Client: The target is the bacterial HicB-like antitoxin of toxin-antitoxin system domain-containing protein.

Target sequence: MAKQRKLHVLEYELAVKVNKDPSGGFVAKSLVWKDCYAQGDTIDEVTNEIASVAASLIELYKEEGLTIPLKEKKTSKAIFRIPVYTS

Starting nanobody, numbered sequentially: QVQLVESGGALVQPGGSLRLSCAASGFTSSRSMDRWYRQAPGKEREWVAGITSPSGYTSYEDSVKGRFTISRDDARNTVYLQMNSLKPEDTAVYYCAKLVLRRGSGAYLYWGQGTQVTVSS

Predicted structure:
Amino acid sequence: MAKQRKLHVLEYELAVKVNKDPSGGFVAKSLVWKDCYAQGDTIDEVTNEIASVAASLIELYKEEGLTIPLKEKKTSKAIFRIPVYTS
Amino acid sequence: QVQLVESGGALVQPGGSLRLSCAASGFTSSRSMDRWYRQAPGKEREWVAGITSPSGYTSYEDSVKGRFTISRDDARNTVYLQMNSLKPEDTAVYYCAKLVLRRGSGAYLYWGQGTQVTVSS
């Protein structure tokens, strides 16, 4: 059964859908941002993975001047609960 | 040194087919999200298709669904984009990219240099 979640990644809201993969594990994908998807072995892992992927894609899109198809949060204050891992 | 090298771009007529290849080297991660982007003259670079490793989940931009197929050959560390029923609107430089999750560092995206696809009408 698919599970929808709303994540906060940097200054953006990220609505995601998590599905069990037929080959095992889970796939998470953004509802609107098709470039934003991830896989993991558990629901918690794939949730963390897609948050990390989203953070990296947001930084990339900003650096390249590309449009990010996400809504910004009403508050622009940093959300420390979101694990942001950048290289 | 990590490296991605695209190949297979060519000039084709509308309705034709091409297969692009993206050879990867220097990567050690067991997880990646490989993808193709394209950029037409005067336009933003746009995401086209993606595939996860190792699960093999695929996704596509709506305008290429049913015409393009992304696939992976793990033994050769190569990702492919099979493009069928090509249209003039598909004319672009195609870039492969690999998004790699690194322990403790989050995700990092690596780019190739691009390969030109021209669909003449």
């Amino acid at each position: 059964m698919a599970k929808q979640r709303k994540l906060h990644v940097l200054e953006y809201e990220l609505a995601v859908k998590v599905n069990k993969d037929p080959s095992g594990g889970f796939v998470a994908k953004s509802l609107v941002w098709k470039d934003c998807y991830a896989q993991g072995d558990t629901i918690d892992e794939v949730t963390n993975e897609i948050a990390s992927v989203a953070a990296s894609l947001i930084e990339l899109y900003k650096e390249e001047g590309l449009t990010i198809p996400l809504k910004e949060k009403k508050t622009s204050k940093a959300i420390f609960r979101i694990p942001v891992y950048t290289s | 040194q990590v490296q991605l090298v695209e190949s297979g771009g060519a000039l084709v007529q509308p309705g034709g087919s091409l297969r692009l290849s993206c050879a990867a080297s220097g990567f050690t991660s067991s997880r990646s999200m490989d993808r193709w982007y394209r950029q037409a003259p005067g336009k933003e670079r746009e995401w086209v298709a993606g595939i996860t490793s190792p699960s093999g989940y695929t996704s596509y931009e709506d305008s290429v669904k049913g015409r393009f197929t992304i696939s992976r050959d793990d033994a050769r560390n190569t990702v492919y984009l099979q493009m069928n029923s090509l249209k003039p609107e598909d004319t672009a430089v195609y870039y492969c990219a690999k998004l790699v999750l690194r322990r403790g560092s989050g995700a990092y995206l690596y780019w190739g240099q691009g390969t030109q696809v021209t669909v003449s009408s």

Consultant: Every structure and outcome here is a computed prediction, with no binding measured.

Client: What does Gly50Ile/Pro54Ser do to the starting nanobody?

Consultant: This CDR2 pair is computed to be strongly unfavorable. Originally, binder Gly50 only grazes target Tyr37, and binder Pro54 grazes target Gln39. The mutant has no reliable pose, so neither mutation can be singled out. The starting design remains the incumbent.

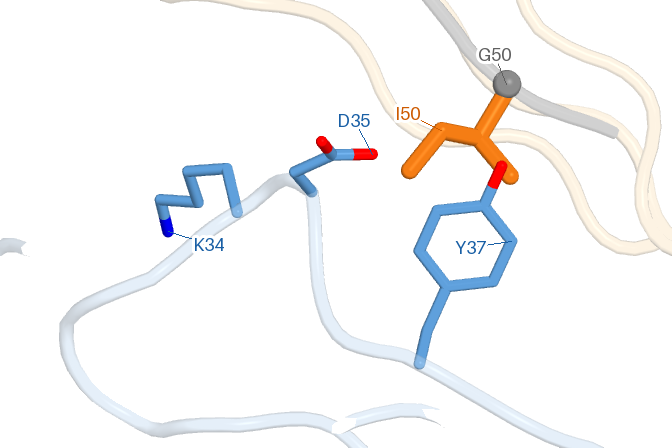
Gly50Ile laid onto the earlier pose, with the old residue gray, the new one orange and target Lys34, Asp35 and Tyr37 blue. Only one of the repeated predictions is pictured each time, with dashes for its possible hydrogen bonds; the text counts only contacts that most of the models share.

Client: How about Met33Gln/Pro54Arg?

Consultant: It is computed to be favorable and becomes the incumbent. In CDR1, Met33 rests against target Tyr37, Ala38 and Val53, whereas glutamine keeps the Tyr37 packing and hydrogen bonds to that residue's backbone. In CDR2, Arg54 forms salt bridges with target Asp41 and Glu45. These polar gains plausibly outweigh two hydrogen bonds lost at target Gln39, though the credit cannot be divided.

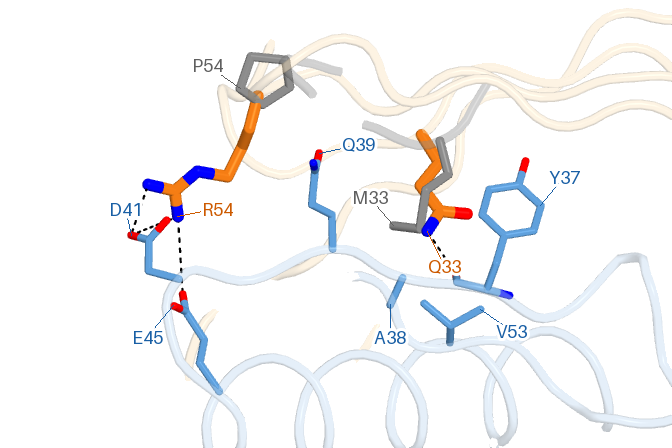
Met33Gln/Pro54Arg with target Tyr37, Ala38, Gln39, Asp41, Glu45 and Val53.

Client: What happens with Arg54Phe/Tyr108Arg?

Consultant: The pair is computed to be about neutral, so the incumbent stays. Binder Phe54 trades both salt bridges for packing against target Gln39 and Asp41, while CDR3 position 108 only skims target Ser56 with either side chain. Packing may substitute for charge pairing, or the two mutations may offset each other.

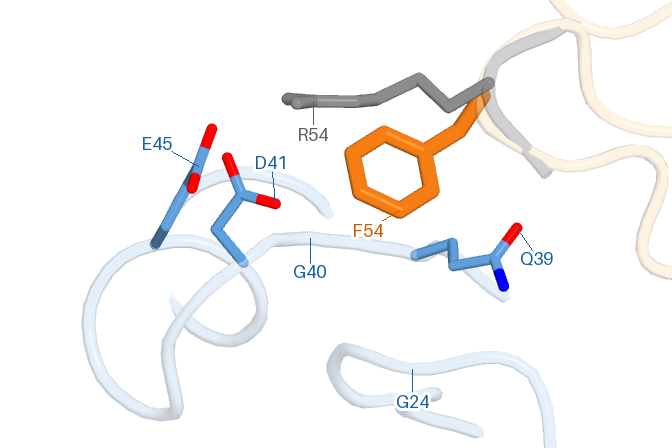
Arg54Phe with target Gln39, Asp41 and Glu45.

Client: And Arg35Phe?

Consultant: That mutation is computed to be unfavorable. Arg35 in CDR1 makes a salt bridge with target Asp35, hydrogen bonds to its backbone and also touches target Tyr37 and Leu57. Phenylalanine retains only packing against Asp35 and Tyr37, suggesting that a ring cannot make up for the lost polar bonds.

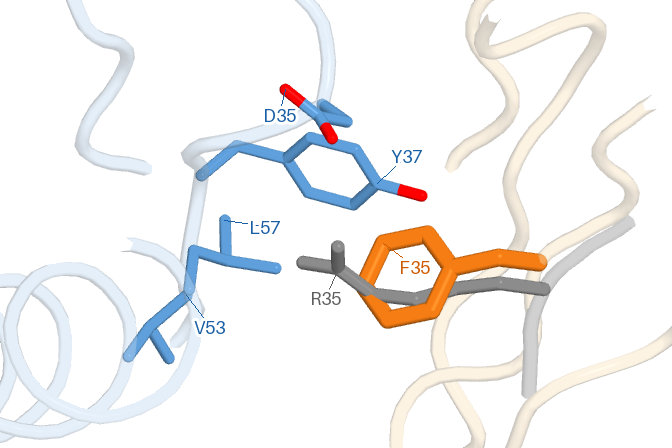
Arg35Phe with target Asp35, Tyr37, Val53 and Leu57.

Client: What about the combination Arg35Phe/Gly50His/Arg54Ser?

Consultant: Together they are computed to be strongly unfavorable. The design removes the arginines that pair with target Asp35, Asp41 and Glu45, and adds bulk at binder position 50, beside target Tyr37. Any of these could contribute, but its pose is too uncertain to show new contacts.

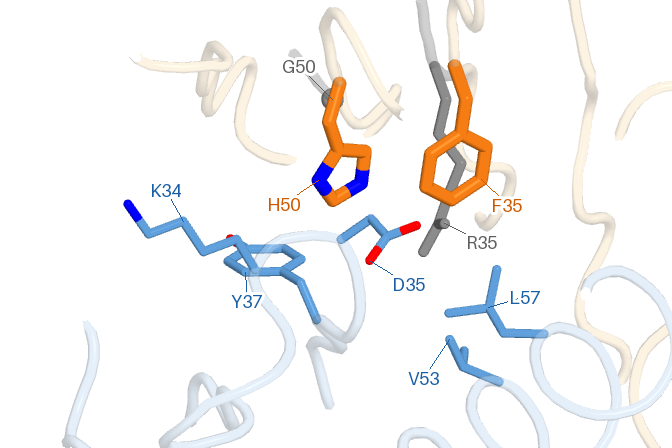
Arg35Phe/Gly50His with target Lys34, Asp35, Tyr37 and Leu57.

Client: How does Arg31Thr/Gly50Lys/Ile51Leu fare?

Consultant: The computed effect is highly unfavorable. In the incumbent, CDR1's Arg31 forms a salt bridge with target Glu49, while binder Gly50 and Ile51 lightly touch target Tyr37. The mutant cannot be placed with confidence. That recurs whenever Gly50 is replaced, hinting at little room there, although other mutations always accompany it.

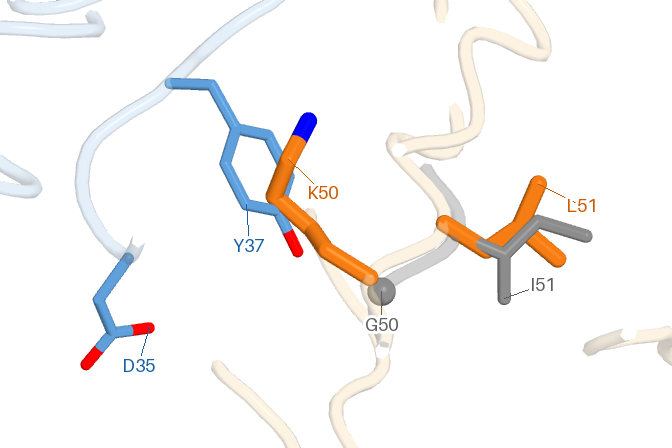
Gly50Lys/Ile51Leu laid onto the earlier pose, with target Asp35 and Tyr37.

Client: What comes of Ser29Phe/Asp34Met/Ser55Gly?

Consultant: Computed to be favorable, all three join the incumbent. In CDR1, position 29 has no stable target contact before or after, while position 34 goes from a glancing touch to a backbone hydrogen bond with target Tyr37. In CDR2, Gly55 gives up serine's hydrogen bonds to target Gln39. Elsewhere, binder Ile51 gains a backbone bond to target Tyr37, and binder Arg31 loses its salt bridge. Since the new side chains make no steady target contacts, the benefit may lie in how the loops settle.

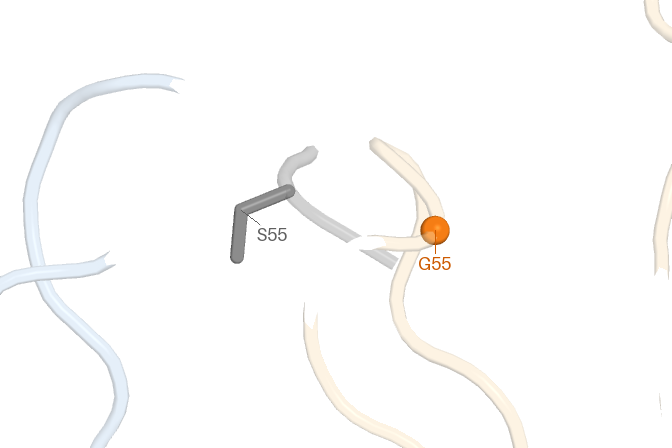
Ser55Gly, with the old binder laid onto the new pose.

Client: What does Gln33Ile do on that background?

Consultant: It is computed to be very unfavorable. Binder Gln33 lies against target Tyr37 and hydrogen bonds to its backbone, whereas the isoleucine design has no dependable pose. Losing the bond may matter, but the original methionine holds a pose without it, so isoleucine's branched shape may also fit poorly.

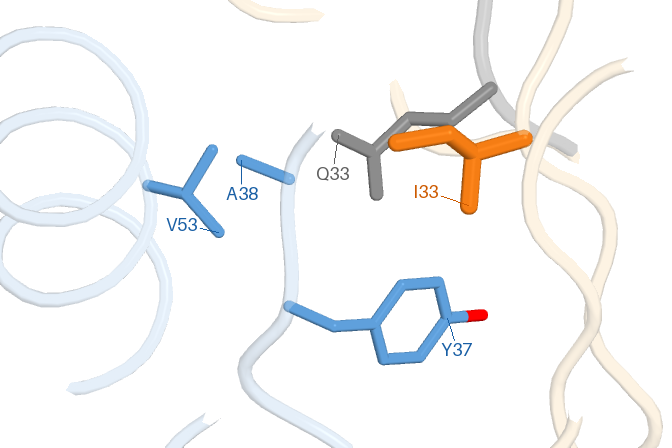
Gln33Ile with target Tyr37, Ala38 and Val53.

Client: And Tyr57Thr?

Consultant: This CDR2 mutation is computed to be strongly unfavorable. The tyrosine lies across target Val27, Lys29 and Tyr37, all in strands. Threonine keeps the first two contacts and adds a hydrogen bond to target Asp21, but no longer reaches Tyr37. Broad aromatic coverage appears to be worth more than the added bond.

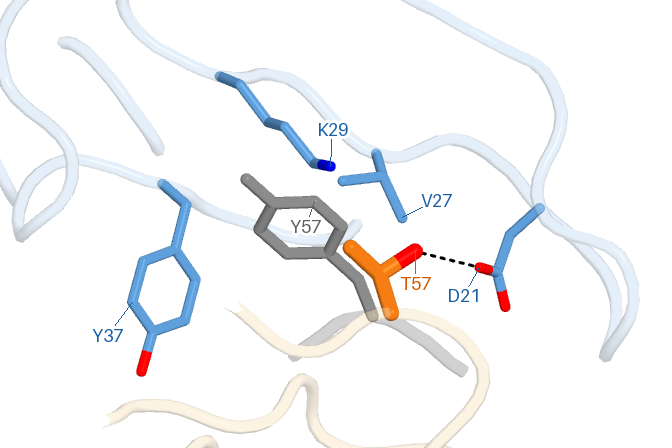
Tyr57Thr with target Asp21, Val27, Lys29 and Tyr37.

Client: What is the prediction for Gly56Arg/Leu101His?

Consultant: The design is computed to be highly unfavorable. Gly56 in CDR2 brushes target Asp21 and Ser23, and Leu101 in CDR3 packs against Val53 on a target helix. No trustworthy pose emerges for the mutant. Arginine might strain the loop, or the more polar histidine might spoil a hydrophobic contact.

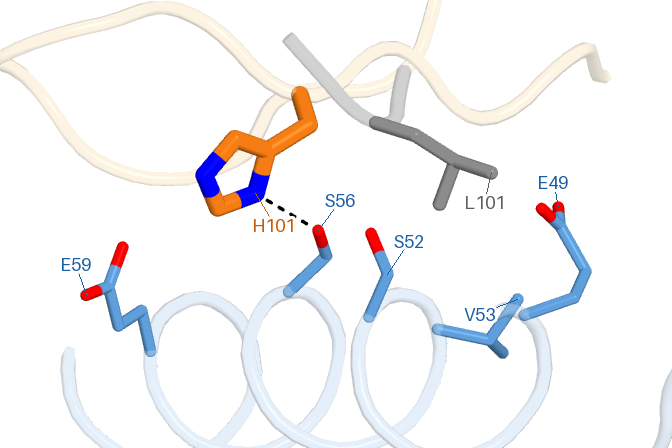
Leu101His with target Glu49, Ser52, Val53 and Ser56.

Client: How does Arg35Val compare with the incumbent?

Consultant: Valine there is computed to be strongly unfavorable. The pose becomes uncertain, and a short, nonpolar side chain can supply neither arginine's salt bridge to target Asp35 nor its hydrogen bond to that backbone. Phenylalanine's milder penalty, on an earlier incumbent, may reflect the packing it retains.

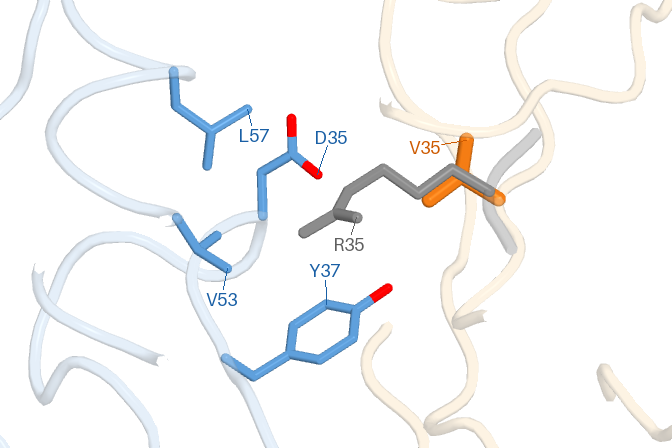
Arg35Val with target Asp35, Tyr37, Val53 and Leu57.

Client: What about Arg35Tyr/Ile51Val/Val100Thr?

Consultant: This set is computed to be very unfavorable. Binder Tyr35 keeps the hydrogen bond to the target Asp35 backbone but lacks the salt bridge. Binder Val51 and Thr100 preserve their backbone bonds to target Tyr37 and Ser56, respectively. CDR2 gains some contacts, while binder Met34, Trp47 and Arg54 each lose a hydrogen bond. The missing charge is a plausible cause, though this design does not isolate it.

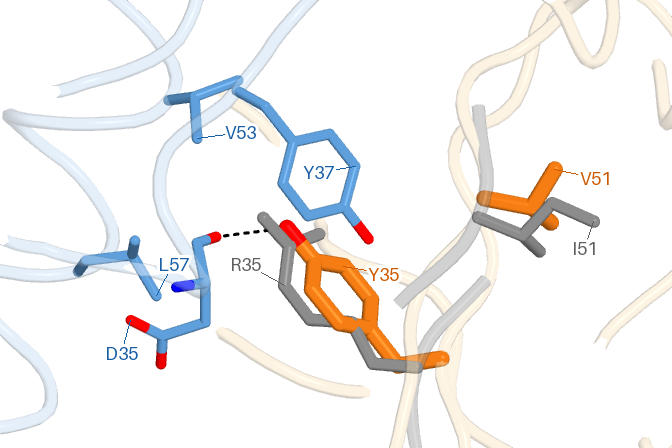
Arg35Tyr/Ile51Val with target Asp35, Tyr37, Val53 and Leu57.

Client: And Tyr108Arg by itself?

Consultant: Alone, it is computed to be unfavorable. In this incumbent, binder Tyr108 leans on Ser56 and Glu59 of the target helix, whereas arginine finds no lasting contact despite the nearby glutamates. Tyrosine has little contact to lose in the earlier neutral pair, which may account for the difference.

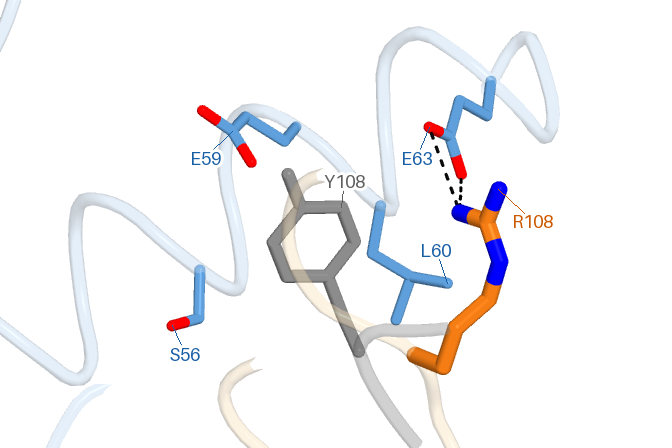
Tyr108Arg with target Ser56, Glu59, Leu60 and Glu63.

Client: What does Leu109Asn do?

Consultant: It is computed to be favorable and is carried into the incumbent. Both side chains at this CDR3 position pack against target Leu60, and the only other difference is a lost hydrogen bond from binder Arg54 to the target Gly24 backbone. The contacts do not explain the gain.

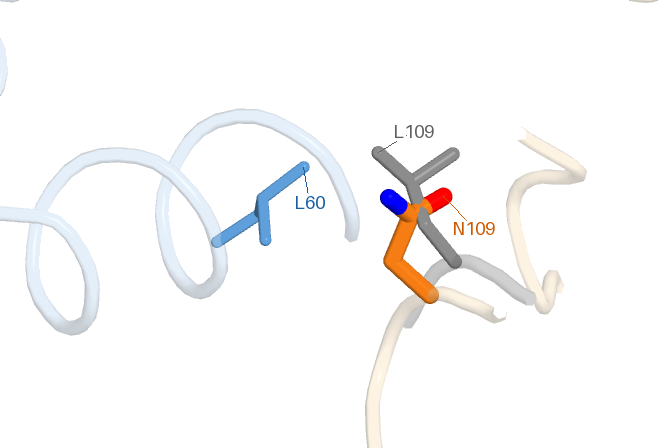
Leu109Asn with target Leu60.

Client: How does Gln33Phe turn out?

Consultant: The computed result is strongly unfavorable. Phenylalanine touches target Ala38 and Val53 but gives up glutamine's packing and hydrogen bond at target Tyr37. Methionine reaches all three, so the likely problem is a rigid ring that fails to engage Tyr37.

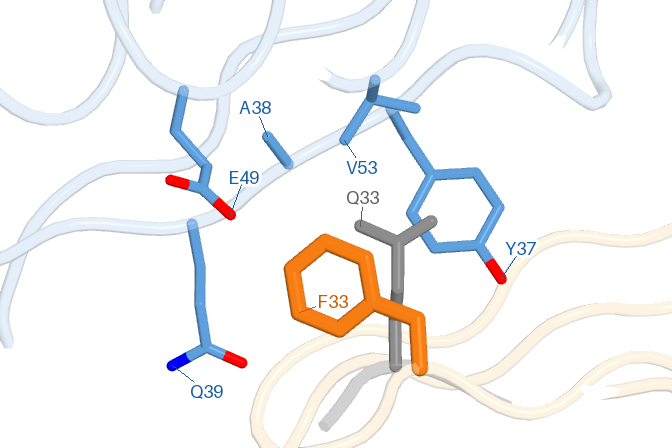
Gln33Phe with target Tyr37, Ala38, Gln39 and Val53.

Client: And Gly50Leu?

Consultant: It is computed to be highly unfavorable. Glycine sits just within reach of target Tyr37, and with leucine the nanobody has no reliable placement. This single mutation isolates binder position 50 and supports the inference that bulky side chains crowd the interface there.

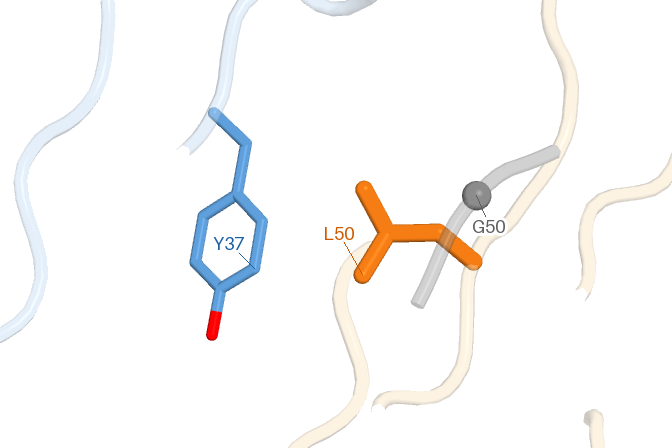
Gly50Leu with target Tyr37.

Client: Which design is best overall?

Consultant: The incumbent carrying Ser29Phe/Met33Gln/Asp34Met/Pro54Arg/Ser55Gly/Leu109Asn, which is computed to be strongly favorable relative to the start.

Its sequence: QVQLVESGGALVQPGGSLRLSCAASGFTFSRSQMRWYRQAPGKEREWVAGITSRGGYTSYEDSVKGRFTISRDDARNTVYLQMNSLKPEDTAVYYCAKLVLRRGSGAYNYWGQGTQVTVSS

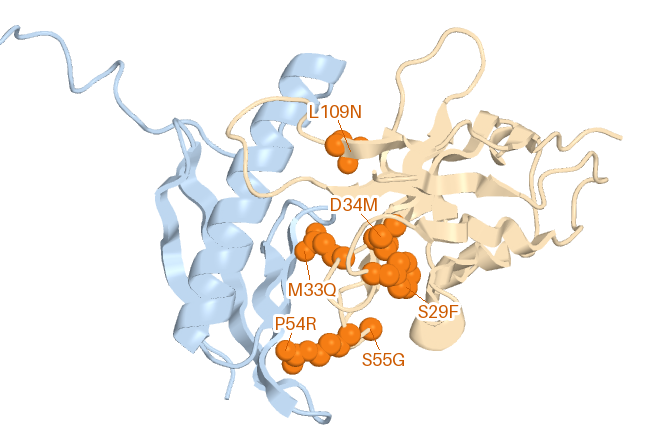
The whole final complex, with the target pale blue, the binder pale orange and side chains that differ from the start as orange spheres.

Client: What does this target want from a binder?

Consultant: The predictions favor an interface centered on target Asp35 and Tyr37. On the binder, that means arginine at 35 to pair with the aspartate, a flexible, hydrogen-bonding glutamine at 33, glycine at 50 and a broad tyrosine ring at 57. In the final model, the backbones of binder Met34 and Ile51 also bond to target Tyr37, while the binder's framework Tyr37 and Trp47 bond to target Asp35.

Around that center, binder Arg54 pairs with target Asp41, although phenylalanine there is tolerated in one combination. Along the target helix, binder Leu99 and Leu101 cover Val53, Tyr108 meets Glu59 and Glu63, and Asn109 and Trp111 meet Leu60. Asparagine is preferred to leucine at binder position 109, for unclear reasons.

The predictions disfavor adding bulk at binder position 50, removing the charge at 35, placing isoleucine or phenylalanine at 33, and exchanging the tyrosines for threonine at 57 or arginine at 108.